Q: The target is PhnG, a phosphonate C-P lyase system protein from Rhodobacterales: MAGADQDRAEWLGLLARADAAHLAGLWSRHGVTHTHRLLAGPETGMIRLTTTAGTTRFQFGEATCTRCVVELNGLRGYAVQLGSDLAKAEASACLDALLQSAPGLRAEILDPIRATLATERAEREQIVAATAVRFYTTRTSRDKCASR

The starting design is a 93-residue minibinder: GKLDLKLDVFFKDKDGKTKVKTVTVPDVDVDKVDDEDLRKLAKKQVKKLGKDKDWKEYMKEKKKNIGDDDAPSMAYDFLYVILSQLIDIIKDQ

Predicted complex (target, then binder):
């Protein structure tokens, strides 16, 4: 499948899941000769997730998400991720724009991220995952006004 | 099993007031949903979200007056990436 939309959606997800220090290193190495302009953010927002399975209702709780939009090399770069790391979101947005403008860098930037995430997934089956999205249940999910 | 996902997205309007927009994604089989399914779900919800006046104003204010005004594309990226991460977390439970 040769859709640019499909390829970009994949790396947006990879960047969102990648370690902040790893992305900072990638951006430091590959982005030193580039300048960018902030178009929006980096800024945090909140989301609340409620799930329902048949008659059973679960609430995972509230999480912070962070977004950033940049312009780099005439292209719009975008990042969205769970958590509150503003610097990571800015680096991710810059990398998104770079990956669009410099296809030759895609494997070099993305393959290490893919490998790390694959390793982490394999290890997670044996260890409790530590993620920025681990929630606590809040009473606001039980508020009828919030459910509309 | 299939789940209904209700996502309350909180954002600030131009006056700094907190607004909430609910995205409902029904009938998600977290064990079987693949990337193509998530893209379809996100696209469907983008159309609904794109009709919301508060969301349109939010997206317009977050863009500088550079480039095009393609709020649906950014909403799609937001919903797709966030749903993908949330699905991963749910499956790990």
């Amino acid at each position: 499948m040769a859709g640019a939309d499909q390829d970009r959606a994949e790396w947006l997800g990879l960047l969102a899941r990648a370690d902040a220090a790893h992305l900072a290193g990638l951006w430091s190495r590959h982005g030193v000769t580039h300048t960018h302009r902030l178009l929006a953010g980096p800024e945090t927002g909140m989301i609340r997730l409620t799930t329902t399975a048949g008659t059973t209702r679960f609430q995972f709780g509230e999480a912070t998400c962070t977004r950033c939009v940049v312009e780099l090399n005439g292209l719009r770069g975008y990042a969205v991720q769970l958590g509150s790391d503003l610097a990571k979101a800015e680096a991710s947005a810059c990398l998104d724009a770079l990956l669009q403008s410099a296809p030759g860098l895609r494997a070099e930037i993305l393959d290490p991220i893919r490998a790390t995430l694959a390793t982490e997934r394999a290890e997670r089956e044996q260890i409790v995952a530590a993620t920025a999205v681990r929630f606590y249940t809040t009473r606001t999910s039980r508020d009828k006004c919030a459910s509309r | 099993g299939k789940l209904d996902l209700k996502l309350d997205v909180f954002f600030k309007d131009k006056d700094g007031k907190t607004k909430v927009k609910t995205v409902t994604v029904p009938d998600v089989d977290v064990d079987k949903v693949d990337d193509e399914d998530l893209r379809k779900l996100a696209k469907k919800q983008v159309k609904k979200l794109g009709k919301d006046k508060d969301w349109k104003e939010y997206m317009k204010e977050k863009k500088k007056n550079i480039g095009d005004d393609d709020a649906p594309s950014m909403a799609y990226d937001f919903l797709y990436v966030i749903l993908s991460q949330l699905i991963d977390i749910i499956k790990d439970q």

How does it sit on the target?

A: Its first strand pairs with the target strand running from Met46 to Thr52 through backbone hydrogen bonds. Its third helix lies across the target's Leu12, Tyr78, Val80 and Leu82, with aspartates reaching the target's Arg8, Arg17 and Arg124. All structures and outcomes here are computed predictions, and none comes from an assay. Each trial alters the template, meaning the best design so far.

Q: What does D92E do?

A: Predicted affinity is essentially unchanged, so the starting design remains the template. At the end of the binder's third helix, either acid forms a salt bridge with the target's Arg124. The longer glutamate also rests against it, to no evident benefit.

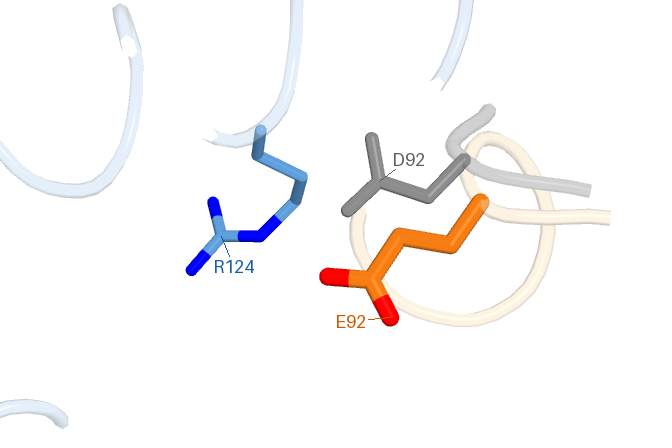
D92E beside the target's Arg124, with the old side chain gray, the new one orange and target residues blue. Here and below, any dashes link polar atoms that lie close in one sampled model; a bond that most other predictions lack is treated as absent in the text.

Q: And I66V, in the loop before that helix?

A: Predicted affinity again holds level, and Ile66 stays. Isoleucine leans on the target's Leu39, while valine, one carbon smaller, only grazes Leu39 and Arg76. Elsewhere, the binder's Gln85 gains a hydrogen bond to the target's Leu82 backbone.

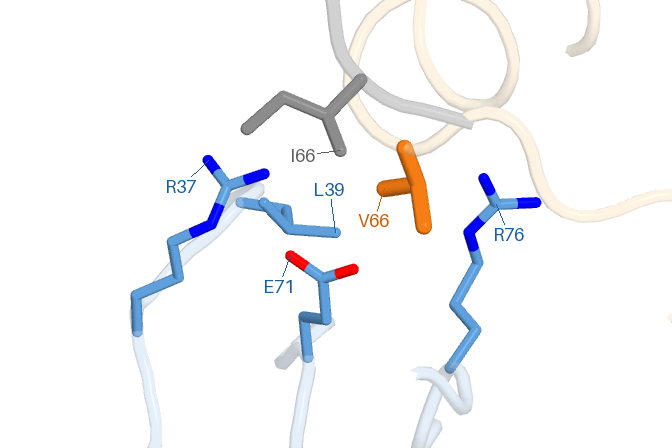
I66V with the target's Leu39 and Arg76.

Q: What about K63Y, in the same loop?

A: Predicted affinity increases, and this becomes the template. Lysine has no steady partner, whereas tyrosine settles against the target's Ala40 and Val69. Its ring probably covers a nonpolar patch that the flexible, charged lysine leaves unused.

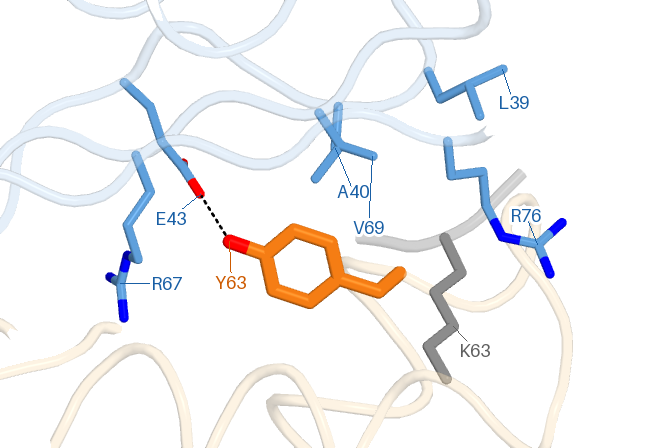
K63Y among the target's Ala40, Arg67 and Val69.

Q: How do D8E, R39L and D92S fare together?

A: They decrease predicted affinity and are not kept. On the binder's strand, Glu8 retains the backbone bond to the target's Arg48 and adds packing and a salt bridge that Asp8 lacks in this template. In the first helix, Leu39 gives up arginine's contact with the target's Gln6. Position 92 only skims the target's Arg124 either way. The lost Gln6 contact may matter, but no substitution is isolated.

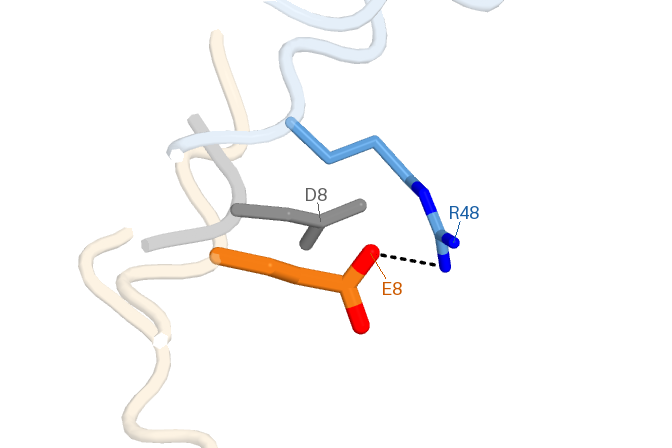
D8E next to the target's Arg48.

Q: What happens with R39L, F78E and I90L?

A: Predicted affinity decreases, so the template stands. The binder's Leu39 again makes little contact. In the third helix, Phe78 lies against the target's Arg67 and Val80; glutamate keeps Val80 and hydrogen-bonds to the target's Tyr78, but leaves Arg67. Position 90 switches from the target's Leu49 to Phe60. Partly burying a charge where a ring sat is one plausible cost.

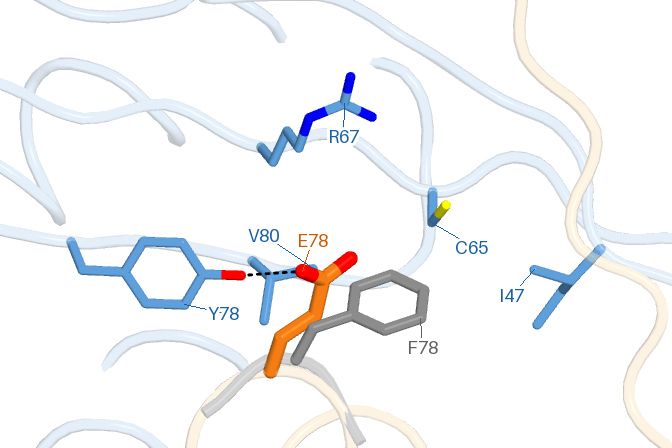
F78E with the target's Arg67, Tyr78 and Val80.

Q: And D8K alone?

A: This decreases predicted affinity and is dropped. The backbone bond to the target's Arg48 survives, but a positive side chain now replaces a negative one beside that arginine, making charge repulsion a likely cause. Nearby, the binder's Lys6 and Val9 lose their packing against the target strand.

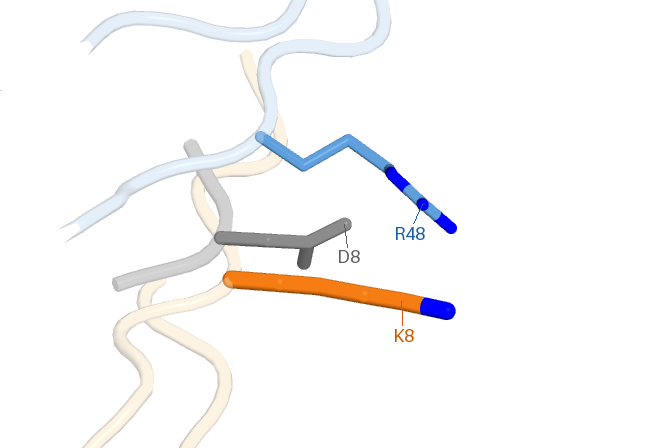
D8K beside the target's Arg48.

Q: What comes of D4H, D77N and S84E?

A: Predicted affinity decreases, and none is carried forward. His4 touches the target's Thr52 but loses the backbone bond to it, and neighboring strand contacts loosen. In the third helix, Asn77 keeps the target's Leu12 but loses the salt bridge to Arg8. Glu84 trades serine's hydrogen bonds to the target's Arg17 for packing and a salt bridge. Frayed strand pairing could contribute, though the effects cannot be separated.

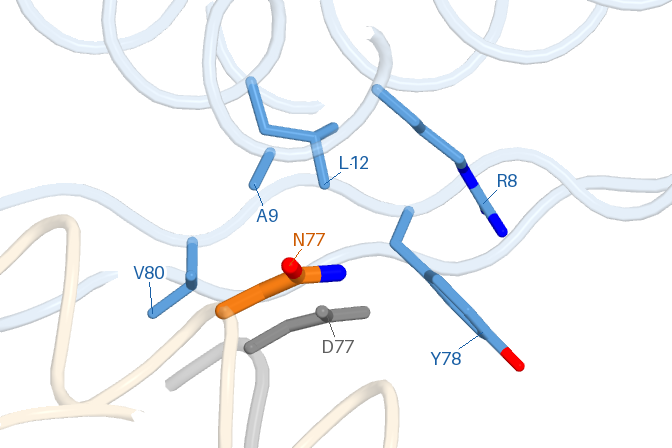
D77N near the target's Arg8 and Leu12.

Q: How about L3V, F10M and Y63N?

A: The trial decreases predicted affinity, leaving the template as it is. On the strand, Val3 loses leucine's close fit with the target's Thr51 and Ala53. Met10 still holds the target's Met46 but, unlike phenylalanine, misses Arg48. Asn63 hydrogen-bonds to the target's Arg67 instead of covering Ala40 and Val69. All three surrender nonpolar contact, which may explain the result.

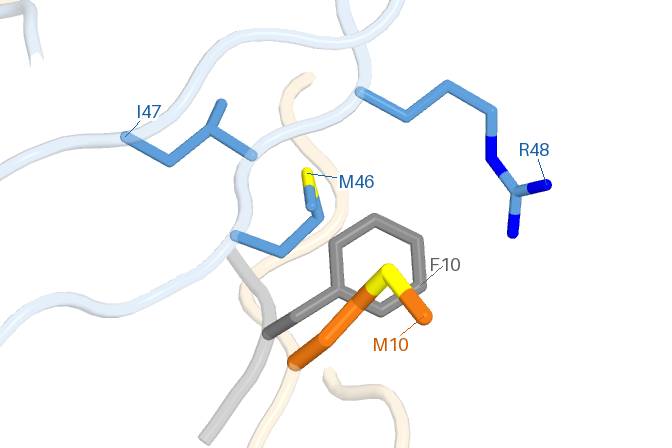
F10M against the target's Met46, Ile47 and Arg48.

Q: What do K2W, D70Q and V81L give?

A: There is no clear change in predicted affinity, and they are not adopted. Trp2, like lysine, merely brushes the end of the target strand. In the third helix, Gln70 turns a salt bridge with the target's Arg76 into a hydrogen bond, while Leu81 adds the target's Tyr78 to valine's contacts with Leu12 and Val80. Gains and losses may cancel.

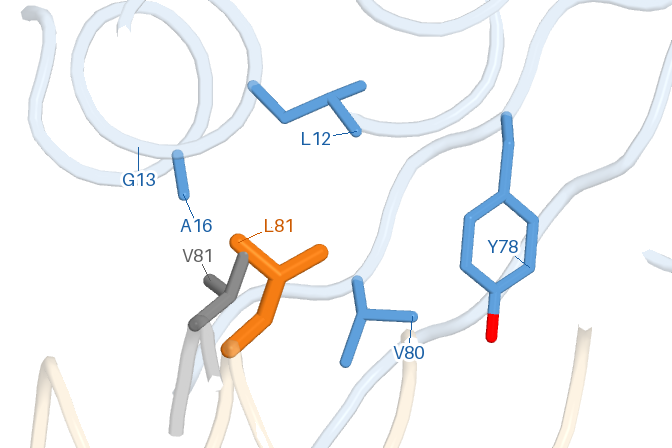
V81L among the target's Leu12, Tyr78 and Val80.

Q: And S73I, in the third helix?

A: Predicted affinity decreases, so Ser73 stays. Both side chains only graze the target's Arg8, and the binder's Leu7 shifts from the target's Ile47 to Leu49. These contacts do not explain the result.

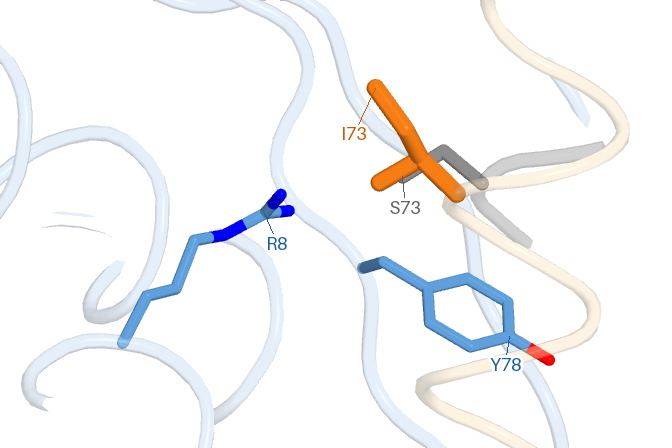
S73I with the target's Arg8 and Tyr78.

Q: What about L7P, D8P and K62N?

A: Predicted affinity decreases sharply, and the template is retained. Pro7 has little of leucine's contact with the target's Ile47, Pro8 loses the backbone bond to Arg48, and Asn62, in the second helix, loses the salt bridge to the target's Glu43. The whole binder shifts, also breaking the bond between its Asp4 and the target's Thr52. Proline has no backbone amide hydrogen and fits poorly within a strand, so disrupted pairing is the likeliest explanation.

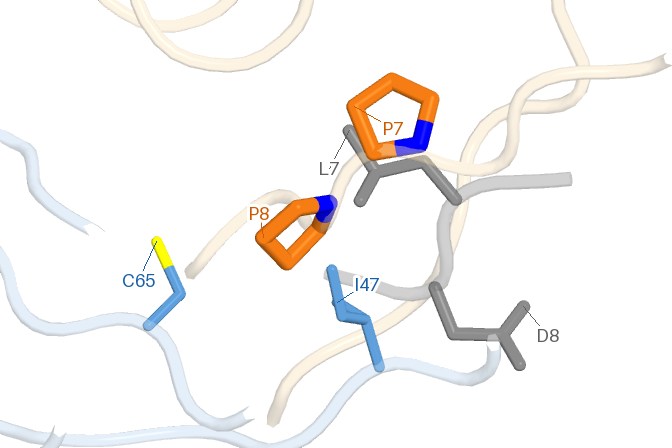
L7P and D8P near the target's Ile47 and Cys65, with the old binder laid onto the new pose.

Q: How do D8E, K43E and D77Y fare?

A: They bring a large increase in predicted affinity, and all three enter the template. Glu8 adds packing and a salt bridge to its backbone bond with the target's Arg48. Glu43, in the first helix, meets the target's Met1, where lysine has no steady contact. Tyr77 gives up the salt bridge to the target's Arg8 but spreads across Arg8, Ala9, Leu12 and Tyr78, suggesting that this surface suits a broad ring. Credit stays with the group, and D8E also appears in an earlier losing combination.

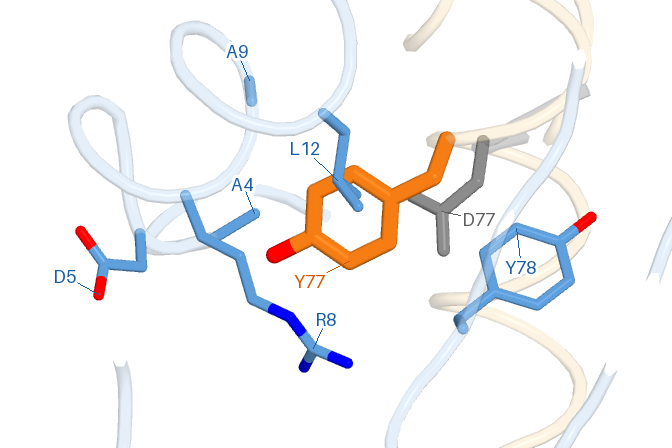
D77Y among the target's Arg8, Ala9, Leu12 and Tyr78.

Q: What happens with L5I, I82L and K91R?

A: Predicted affinity increases, making this the template. Ile5 touches the target's Thr51 more lightly than leucine does. In the third helix, the binder's Leu82 likewise eases away from the target's Val80 and Leu82, and position 91 has no steady partner before or after. Elsewhere, the binder's Leu3 gains contact with the target's Thr51, and its Asn65 hydrogen-bonds to the target's Leu39 backbone. A subtle resettling is possible, but the substituted residues' own contacts do not explain the gain.

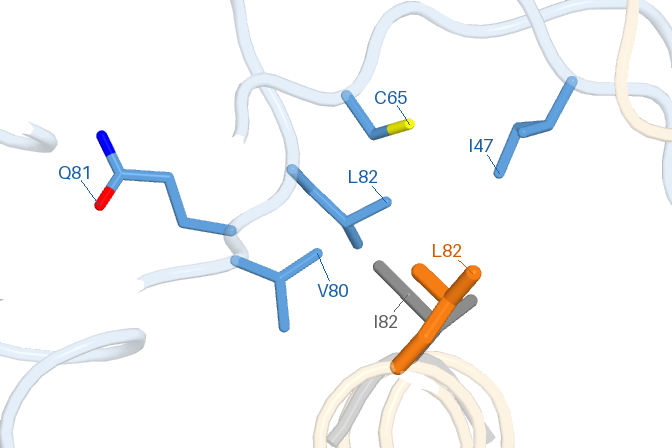
I82L with the target's Ile47, Val80 and Leu82.

Q: And M74H?

A: It decreases predicted affinity, so Met74 remains. In the third helix, histidine keeps methionine's contact with the target's Tyr78 and adds Val69, but the binder's Phe78 loses touch with that tyrosine. A rigid, polar ring may fit this largely nonpolar spot less well than a pliable methionine.

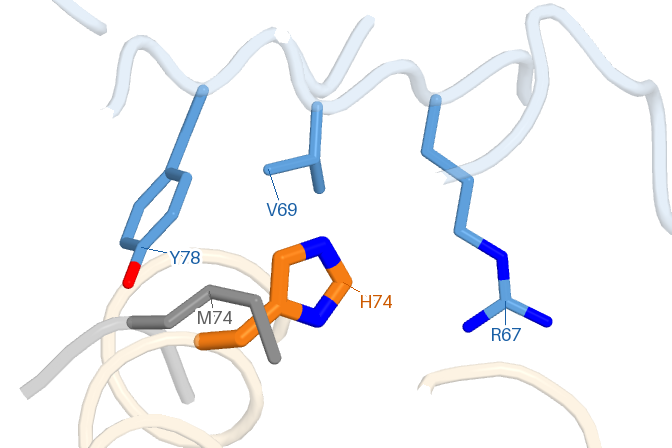
M74H beside the target's Arg67, Val69 and Tyr78.

Q: What does I5V do?

A: Predicted affinity stays about the same, and the template keeps Ile5. Both side chains sit lightly by the target's Leu49, Thr50 and Thr51, so the extra carbon appears to matter little.

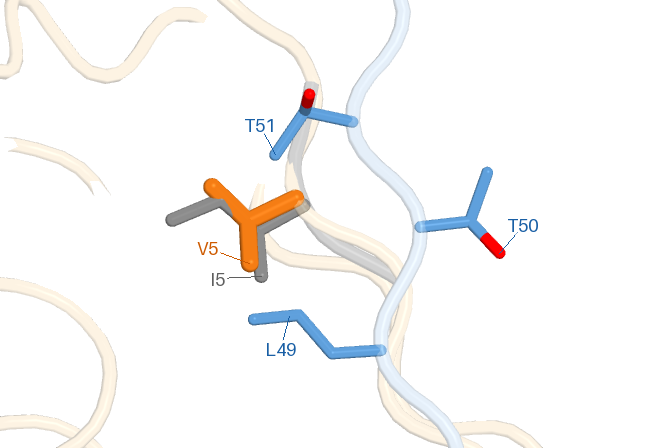
I5V alongside the target's Leu49, Thr50 and Thr51.

Q: How about K47I, K62Q and I89L?

A: The result is a decrease in predicted affinity, and they are set aside. Position 47, in the binder's first helix, has no steady target contact either way. Gln62 replaces lysine's like-charge encounter with the target's Arg67 by a hydrogen bond, but forfeits the salt bridge to Glu43. In the third helix, Leu89 loses isoleucine's contact with the target's Phe60. Either loss could contribute.

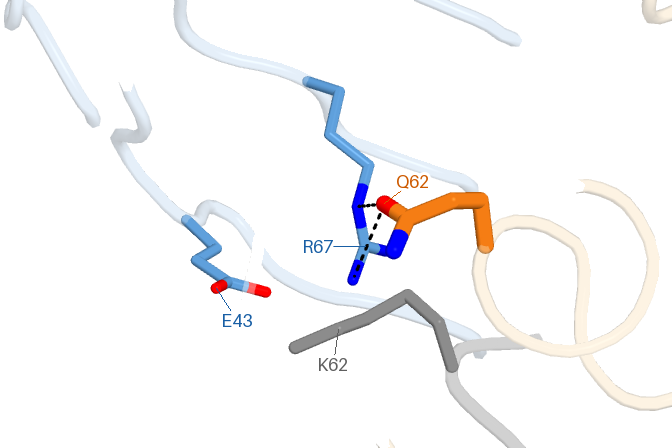
K62Q with the target's Glu43 and Arg67.

Q: Which design is best overall?

A: The template carrying L5I, D8E, K43E, K63Y, D77Y, I82L and K91R. Its predicted affinity is far higher than the starting design's, and its interface is modelled with confidence: GKLDIKLEVFFKDKDGKTKVKTVTVPDVDVDKVDDEDLRKLAEKQVKKLGKDKDWKEYMKEKYKNIGDDDAPSMAYYFLYVLLSQLIDIIRDQ

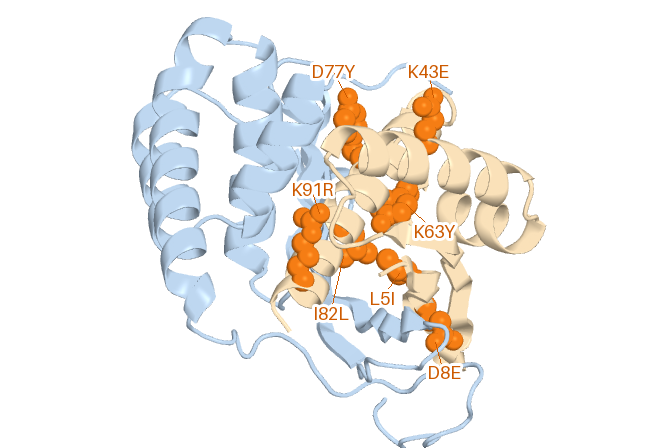
The final complex, with the target pale blue, the binder pale orange and side chains that differ from the start as orange spheres.

Q: What does this target want from a binder?

A: The predictions favor an intact strand, with binder positions 4, 6, 8 and 10 bonding to the target's backbone. Position 8 suits an acid facing the target's Arg48, and phenylalanine at 10 covers the neighboring side chains.

They also favor broad side chains over the target's nonpolar patches. The binder's Tyr63 has the clearest support, Met74 is preferred to histidine, and Tyr77 and Phe78 are supported only through combined substitutions. Val81, Leu86, Ile89 and Ile90 continue that nonpolar face. Around it, the binder's Asp70, Asp88 and Asp92 meet target arginines, and Lys62 pairs with the target's Glu43.

The predictions disfavor lysine at 8 and isoleucine at 73. With less certainty about individual blame, they also argue against prolines in the pairing strand, an acid at 78 and leucine at 39.